# Side-chain swaps in a nanobody against a molybdopterin synthase sulfur carrier

The starting design was a nanobody (VHH) modelled against the molybdopterin synthase sulfur carrier subunit from Eubacteriales, with its CDR3 lying along the target's C-terminal strand.

Target: MTVKFFAYLREKDFAGTKELTCPPAPTVRALGEALCERFGPKFRAEFFSPTGAELGEKIIVMVNGRRVEFLSGLDTPLKDSDTVQIFPVVAGG

Starting nanobody: EVQLVESGGGLVQPGRSLTLSCAASGFPLEDNESGWYRQAPGKQRELVAAIMGERPDYADSVKGRFTISRDNAKNSIYLQMNSLRPEDTALYYCALEIAVTDGDNDWLVKYWGQGTQVTVSS

Co-folded model of the target and the binder:
């Protein structure tokens, strides 16, 4: 499974890399928990809402180029062949 | 200056229809992702529908009932909401997402409208 990180998520305080090849996780939630364990609390604060029940509002997660909100959200199933993209979102204006 | 102005909200009975409009200025909607979000009291804002190019996408809770469309000449998007339910009650926001690219490094800049209230009750 391939995970791609963009913008400030590439900095060492977060993922520290543009791309990661990792074992497949069964869901976006399980992938998120594994990434948070690997990268630490600053990454967790971006990836999950404060309660952990939802994705953080400062990021977009895509599976094969499609937003998870249009799939099953955090419960979206993942395969070894999938590419997950994690983008930060900043406010305009 | 990018601006988004929503209209078309109101109070309607369950089962009725509404059409929301969002007029954008300062940046073209064409070739960018734009869409509708909603926020019910006490909940996070959730994505309802989006359109990129000619491809619409919908949250499961609104599939078959809501239709997003874009008019490039008017630089506007619309949300046709049919078979409205009380759980559709929310403040509806238009959003434009502009990709900023620097080499292979991308991020999104999101612009929001002020919102238009939709209330579905007897």
């Amino acid at each position: 499974m391939t995970v791609k990180f963009f913008a400030y998520l590439r900095e060492k305080d977060f993922a520290g890399t543009k791309e990661l090849t990792c074992p497949p996780a069964p869901t976006v939630r399980a992938l998120g928990e594994a990434l948070c364990e690997r990268f630490g609390p600053k990454f967790r604060a971006e990836f999950f809402s404060p309660t952990g029940a939802e994705l953080g509002e400062k990021i977009i997660v895509m599976v094969n180029g499609r937003r998870v909100e249009f799939l099953s959200g955090l419960d979206t199933p993942l395969k070894d062949s999938d590419t997950v993209q994690i983008f930060p979102v900043v406010a305009g204006g | 200056e990018v601006q988004l102005v929503e209209s078309g909200g109101g109070l309607v009975q369950p089962g009725r229809s509404l059409t929301l409009s969002c007029a954008a200025s300062g940046f073209p909607l064409e070739d960018n992702e734009s869409g509708w979000y909603r926020q019910a009291p006490g909940k996070q804002r959730e994505l309802v529908a989006a359109i990129m190019g000619e491809r619409p996408d919908y949250a499961d809770s609104v599939k078959g009932r809501f239709t997003i469309s874009r008019d490039n000449a008017k630089n506007s998007i619309y949300l046709q909401m049919n078979s409205l339910r009380p759980e559709d009650t929310a403040l509806y926001y238009c959003a434009l997402e502009i990709a900023v690219t620097d080499g292979d490094n991308d991020w999104l800049v999101k612009y929001w409208g002020q919102g238009t209230q939709v209330t579905v009750s007897s």

Numbering runs sequentially along each chain, without an antibody scheme. In CDR3, Leu108 and Lys110 formed backbone hydrogen bonds with target Pro88, Val90 and Gly92, while Asp104 made salt bridges to target Arg10 and Lys18. At a second patch, binder Asp57 paired with target Arg66, and binder Glu33 and Glu97 with target Arg67. Nothing was measured in a lab: the structures were predicted, and each effect was judged from a computed assessment of the interface.

## The CDR3 strand and the CDR2 patch

The first candidate, W107F, was predicted to bind more weakly than the start. Trp107 in CDR3 had rested against target Ala7, and with phenylalanine the nanobody could not be placed reliably. The smaller ring may have covered too little of that surface.

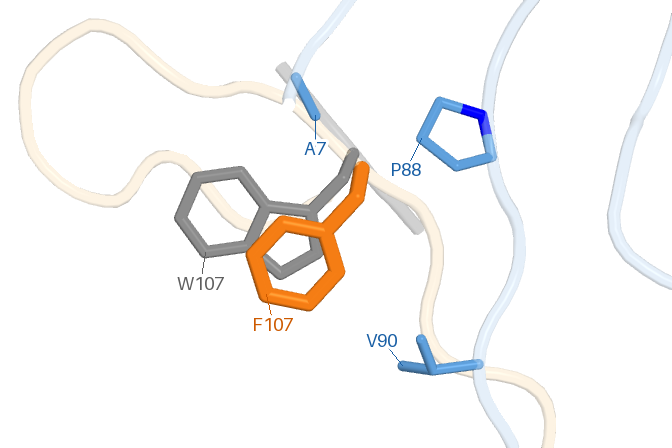
W107F near target Ala7, Pro88 and Val90, with the old side chain gray, the new one orange and target residues blue. Throughout, dashed lines are the polar contacts of just the one model drawn; the text goes by what most predictions agree on, which may be fewer bonds.

The calculation disfavored R55G+D57G+Y58F, in CDR2. Asp57 had bridged to target Arg66 and leaned on Phe70, whereas Arg55 and Tyr58 only grazed target Gly65 and Phe70, respectively. No dependable complex emerged. Losing the salt bridge and loosening the loop with glycines were both plausible causes.

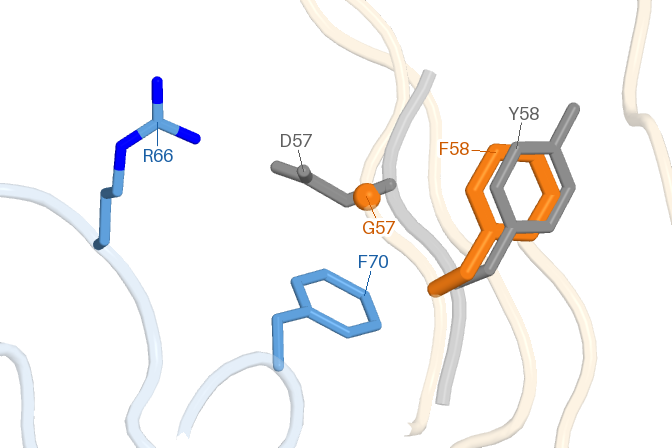
D57G and Y58F beside target Arg66 and Phe70.

With D57Q alone, predicted binding was also weaker, and the binding mode was uncertain. Glutamine can form hydrogen bonds but has no charge, which suggested that target Arg66 needed an acidic partner here.

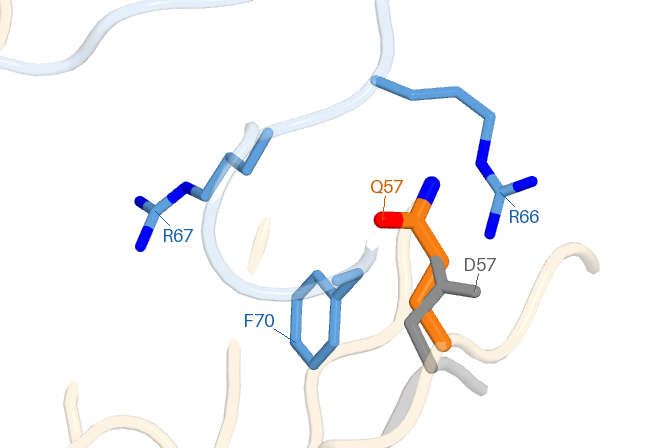
D57Q with target Arg66, Arg67 and Phe70.

Y111R, at the end of CDR3, was disfavored. Tyr111 had lain against target Gly92, and the variant gave no trustworthy geometry to compare. A flat ring may cover the exposed backbone of a glycine better than a flexible, charged chain does.

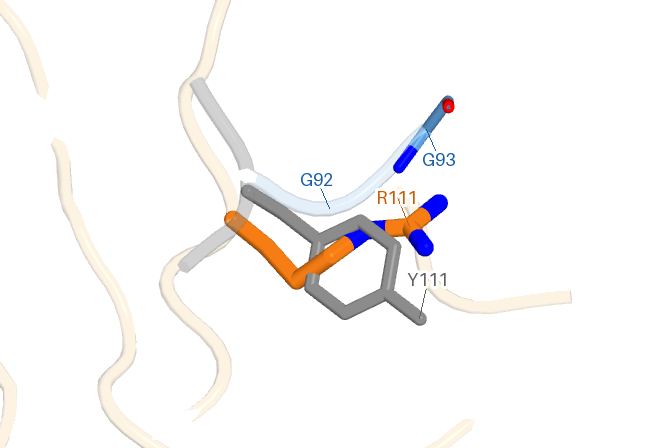
Y111R next to target Gly92 and Gly93.

L108W was predicted to bind far more tightly and became the best design so far. Leucine had touched target Ile60 and Val89. Tryptophan kept those contacts and the backbone bonds to Pro88 and Val90, and also reached Met62 and Phe87, apparently filling out a hydrophobic patch on the target's sheet. Elsewhere, framework Gln44 gained contact with target Glu54 and Glu57 and a hydrogen bond to the backbone of Leu55.

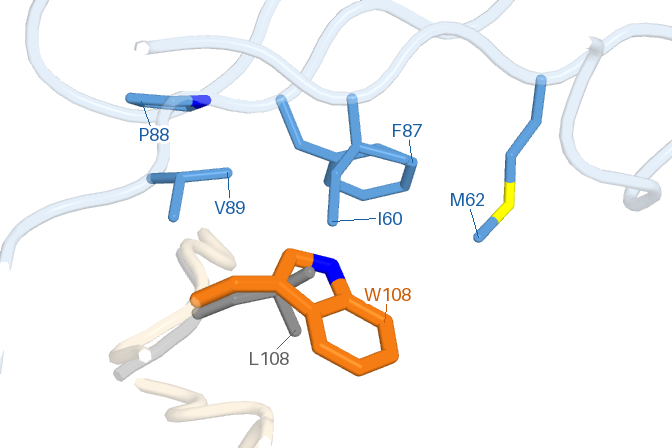
L108W among target Ile60, Met62, Phe87, Pro88 and Val89.

## The arginine patch and the neighbors of position 108

Added to the L108W design, E33D+D57S+Y58R was strongly disfavored. The swaps shortened the CDR1 acid that had paired with target Arg67, removed the acid facing Arg66, and put a positive charge near Phe70. Poorer charge matching was a reasonable explanation, but there was no reliable structure, and no one swap could be blamed.

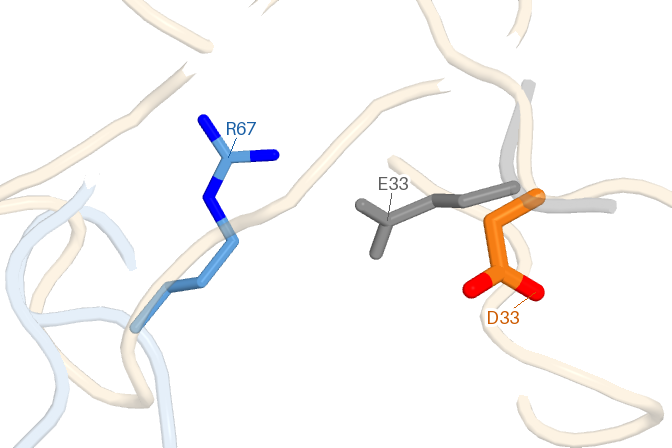
E33D near target Arg67, with the variant superimposed on the earlier design's pose.

For D106W, the prediction was much weaker binding. Asp106 in CDR3 had sat against target Phe6 and Phe87, so an aromatic residue might seem a natural match. Yet the variant found no convincing placement, perhaps because an indole was too bulky for the space.

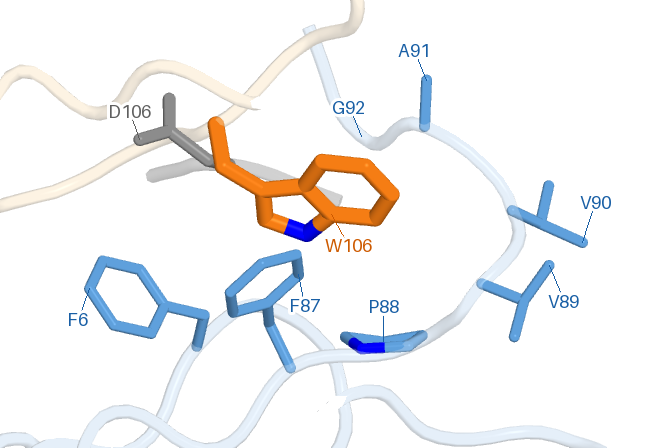
D106W with target Phe6 and the stretch from Phe87 to Gly92.

V109F was heavily disfavored as well. Val109 had touched target Val90, between the two binder residues that paired with the target's backbone. The new arrangement was uncertain, but beta-branched valine suits an extended strand, and a large ring could have disturbed that pairing.

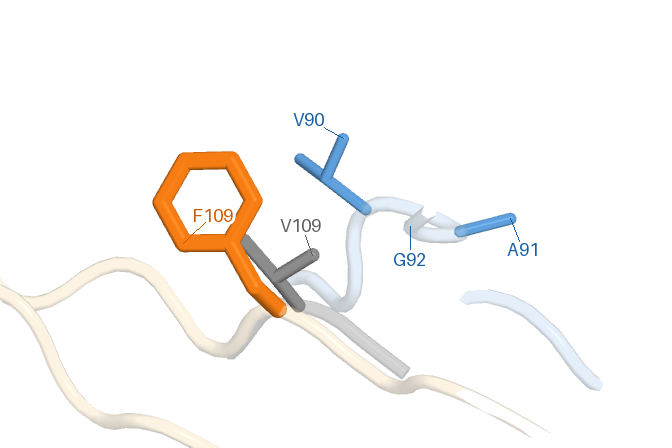
V109F alongside target Val90, Ala91 and Gly92.

The candidate A50W+Y58A+W107D was predicted to bind far more weakly. In CDR2, Ala50 had contacted target Phe70 and Tyr58 had brushed it, while Trp107 by now covered target Pro88 as well as Ala7. With no credible complex to inspect, crowding at Phe70 and loss of the CDR3 ring both remained possible causes.

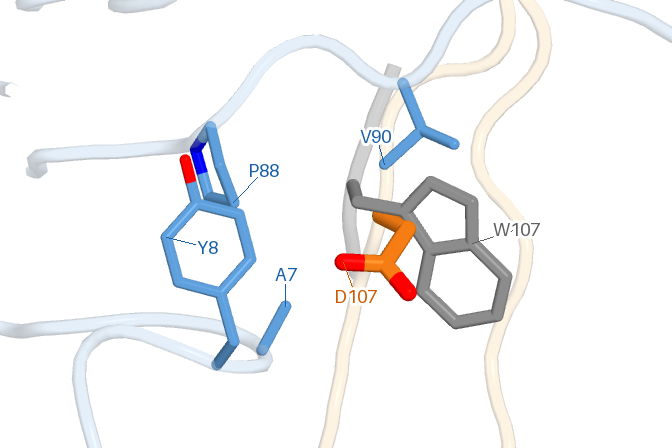
W107D near target Ala7, Tyr8, Pro88 and Val90.

Y111D weakened predicted binding. Aspartate stayed against target Gly92 and even added a hydrogen bond to the backbone of Gly93, so the contacts did not explain the result. An extra hydrogen bond does not always repay the cost of stripping water from a charged group.

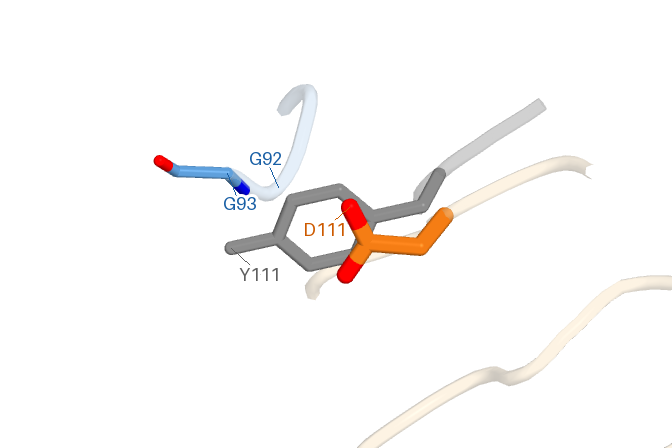
Y111D beside target Gly92 and Gly93.

W107G was sharply disfavored by the calculation. Glycine removed the side chain that had covered target Ala7 and Pro88, leaving the complex poorly defined. Together with W107F, this suggested that the position needed the full indole, for contact or for holding the loop's shape.

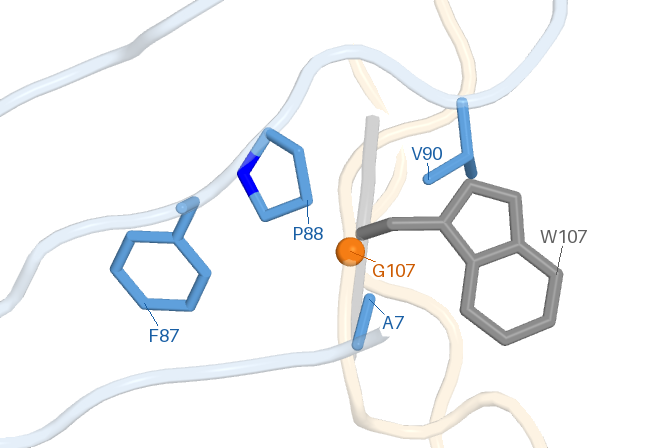
W107G with target Ala7, Phe87, Pro88 and Val90.

K110R was predicted to bind more tightly, and it joined L108W in the best design so far. Like lysine, arginine touched target Val89, bonded through its backbone to Val90 and Gly92, and sat near the similarly charged Arg67. It added a hydrogen bond to the backbone of target Glu57, while binder Gln44 gained one to target Glu54. The longer reach of the guanidinium group may have helped.

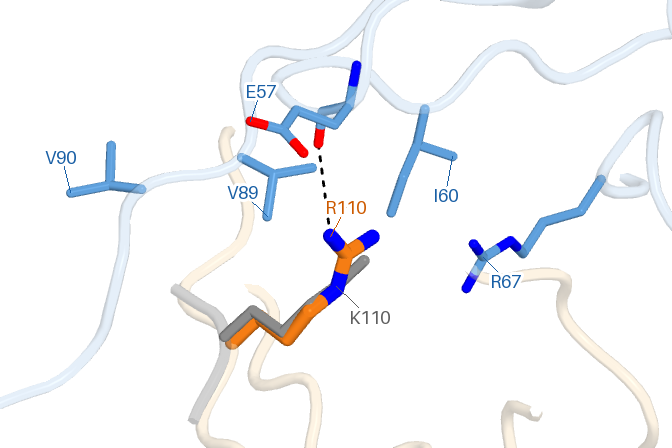
K110R amid target Glu57, Ile60, Arg67, Val89 and Val90.

## Polar contacts around the CDR3 tip and CDR2

The calculation favored E33T+N105Y+D106Q, and all three swaps were carried forward. Tyr105 stayed against target Ala7 but traded asparagine's hydrogen bonds, to the Ala7 backbone and Arg10, for one to Glu11. Gln106 kept target Phe87 and lost Phe6, and Thr33 gave up the salt bridge to target Arg67.

Framework Leu47 also lost contact with target Arg67, and Arg110 lost its bond to target Glu57. These losses made the gain hard to explain from contacts. The tyrosine may have contributed, but none of the three swaps was tested alone.

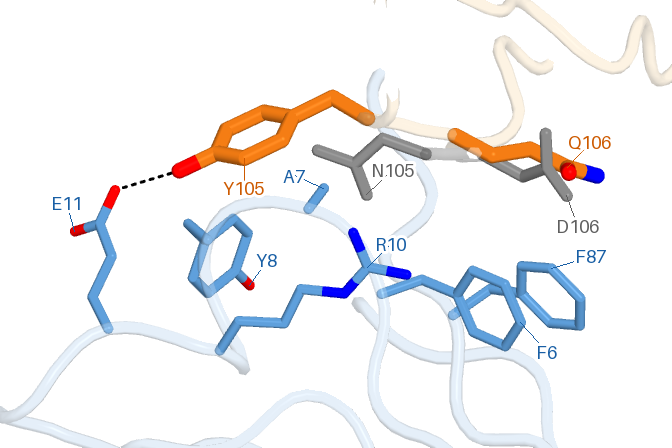
N105Y and D106Q near target Phe6, Ala7, Arg10, Glu11 and Phe87.

D57E left predicted binding about the same, so aspartate stayed. Glutamate preserved both the salt bridge to target Arg66 and the contact with Phe70, and framework Lys63 no longer sat close to that arginine. The site seemed to accept either length of acid.

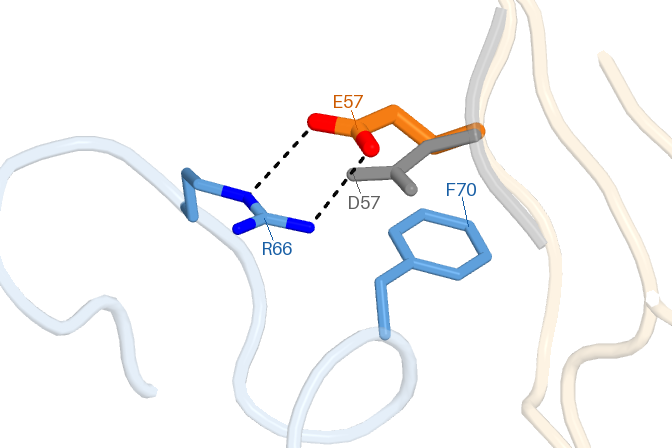
D57E facing target Arg66 and Phe70.

R55F+Y105F+Y111I was predicted to bind much more weakly than the best design so far. Arg55 had by then formed a hydrogen bond to the backbone of target Gly65, which phenylalanine lost. Phe105 still met target Ala7 but lacked the hydroxyl for Glu11, and Ile111 still touched target Gly92. The missing polar contacts may have mattered, though their effects could not be separated from losing the ring at 111.

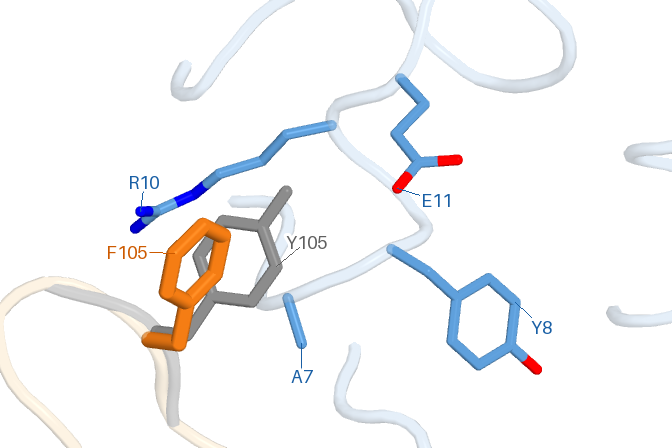
Y105F with target Ala7, Tyr8, Arg10 and Glu11.

## Side chains over the target's sheet and short helix

R110I was disfavored. Isoleucine retained the contact with target Val89 and the backbone pairing, and it removed a positive charge near target Arg67, so the contacts offered no clear reason. Since arginine had also outranked lysine, its length or guanidinium group seemed to suit this spot.

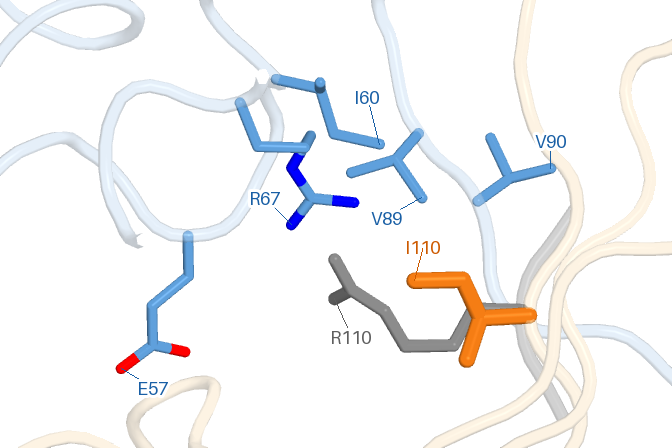
R110I among target Glu57, Ile60, Arg67, Val89 and Val90.

With D57I, the nanobody was predicted to bind far more weakly. Isoleucine still lay against target Phe70 but could not form a salt bridge with Arg66. Read alongside the loss with glutamine and the tolerance of glutamate, this pointed to negative charge as the important property.

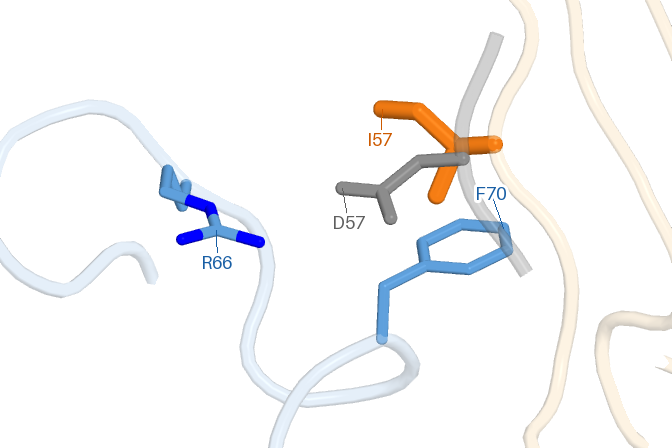
D57I beside target Arg66 and Phe70.

The swap W108V was disfavored by the calculation. Valine held the backbone bonds and the contacts with target Ile60 and Val89 but fell short of Met62 and Phe87, just as leucine had. Binder Val109 regained an earlier contact with target Val90, which apparently did not make up the difference.

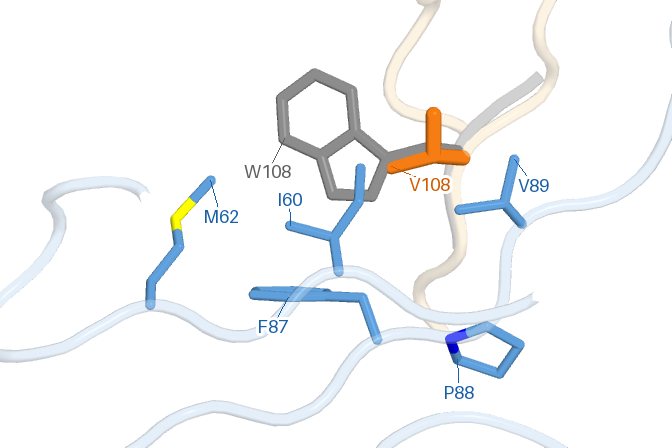
W108V against target Ile60, Met62, Phe87, Pro88 and Val89.

D104W+W108I+Y111S gave much weaker predicted binding. Trp104 kept a backbone hydrogen bond to target Arg10 but lost the salt bridges to Arg10 and Lys18. Ile108 reached target Phe87 but missed Met62, and Ser111 only skimmed target Gly92 and Gly93, although Val109 again met target Val90. Each swap removed something plausibly useful, so their shares stayed unknown.

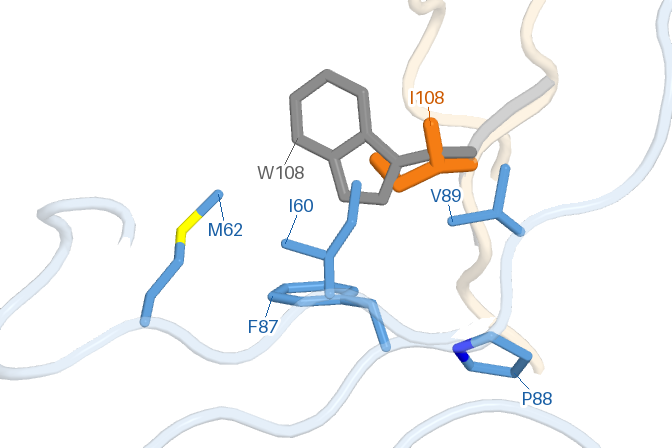
W108I with target Ile60, Met62, Phe87, Pro88 and Val89.

## The whole interface

The best design overall carried E33T+N105Y+D106Q+L108W+K110R. It was predicted to bind far more tightly than the start, with a confidently modelled interface.

Final nanobody: EVQLVESGGGLVQPGRSLTLSCAASGFPLEDNTSGWYRQAPGKQRELVAAIMGERPDYADSVKGRFTISRDNAKNSIYLQMNSLRPEDTALYYCALEIAVTDGDYQWWVRYWGQGTQVTVSS

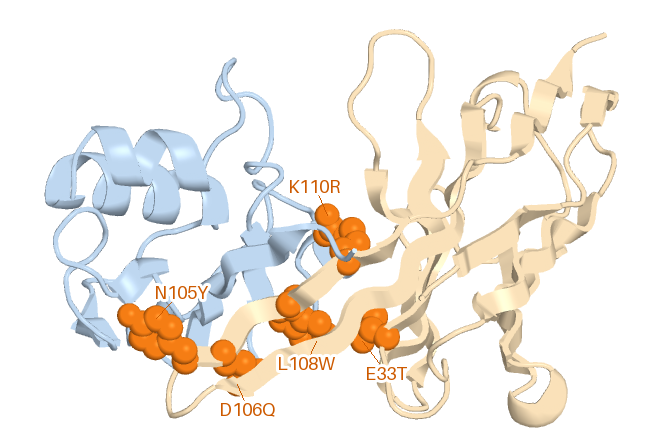
The final complex, with the target pale blue, the binder pale orange and side chains that differ from the start as orange spheres.

The predictions favored a CDR3 that paired with the target's C-terminal backbone through positions 108 and 110. The clearest gain came from tryptophan at 108, spanning target Ile60, Met62, Phe87 and Val89. Around it, they preferred tryptophan at 107, compact valine at 109, arginine at 110 and tyrosine at 111. In CDR2, they called for an acid at 57, either aspartate or glutamate, opposite target Arg66.

Support was less direct for binder Asp104 facing target Arg10 and Lys18, binder Tyr105 bonding to target Glu11, and binder Arg55 reaching target Gly65, because these positions changed only in combinations. The calculation argued against neutralizing binder position 57, shrinking either interface tryptophan, putting a bulky aromatic at 106 or 109, using isoleucine at 110, or placing a charge at 111.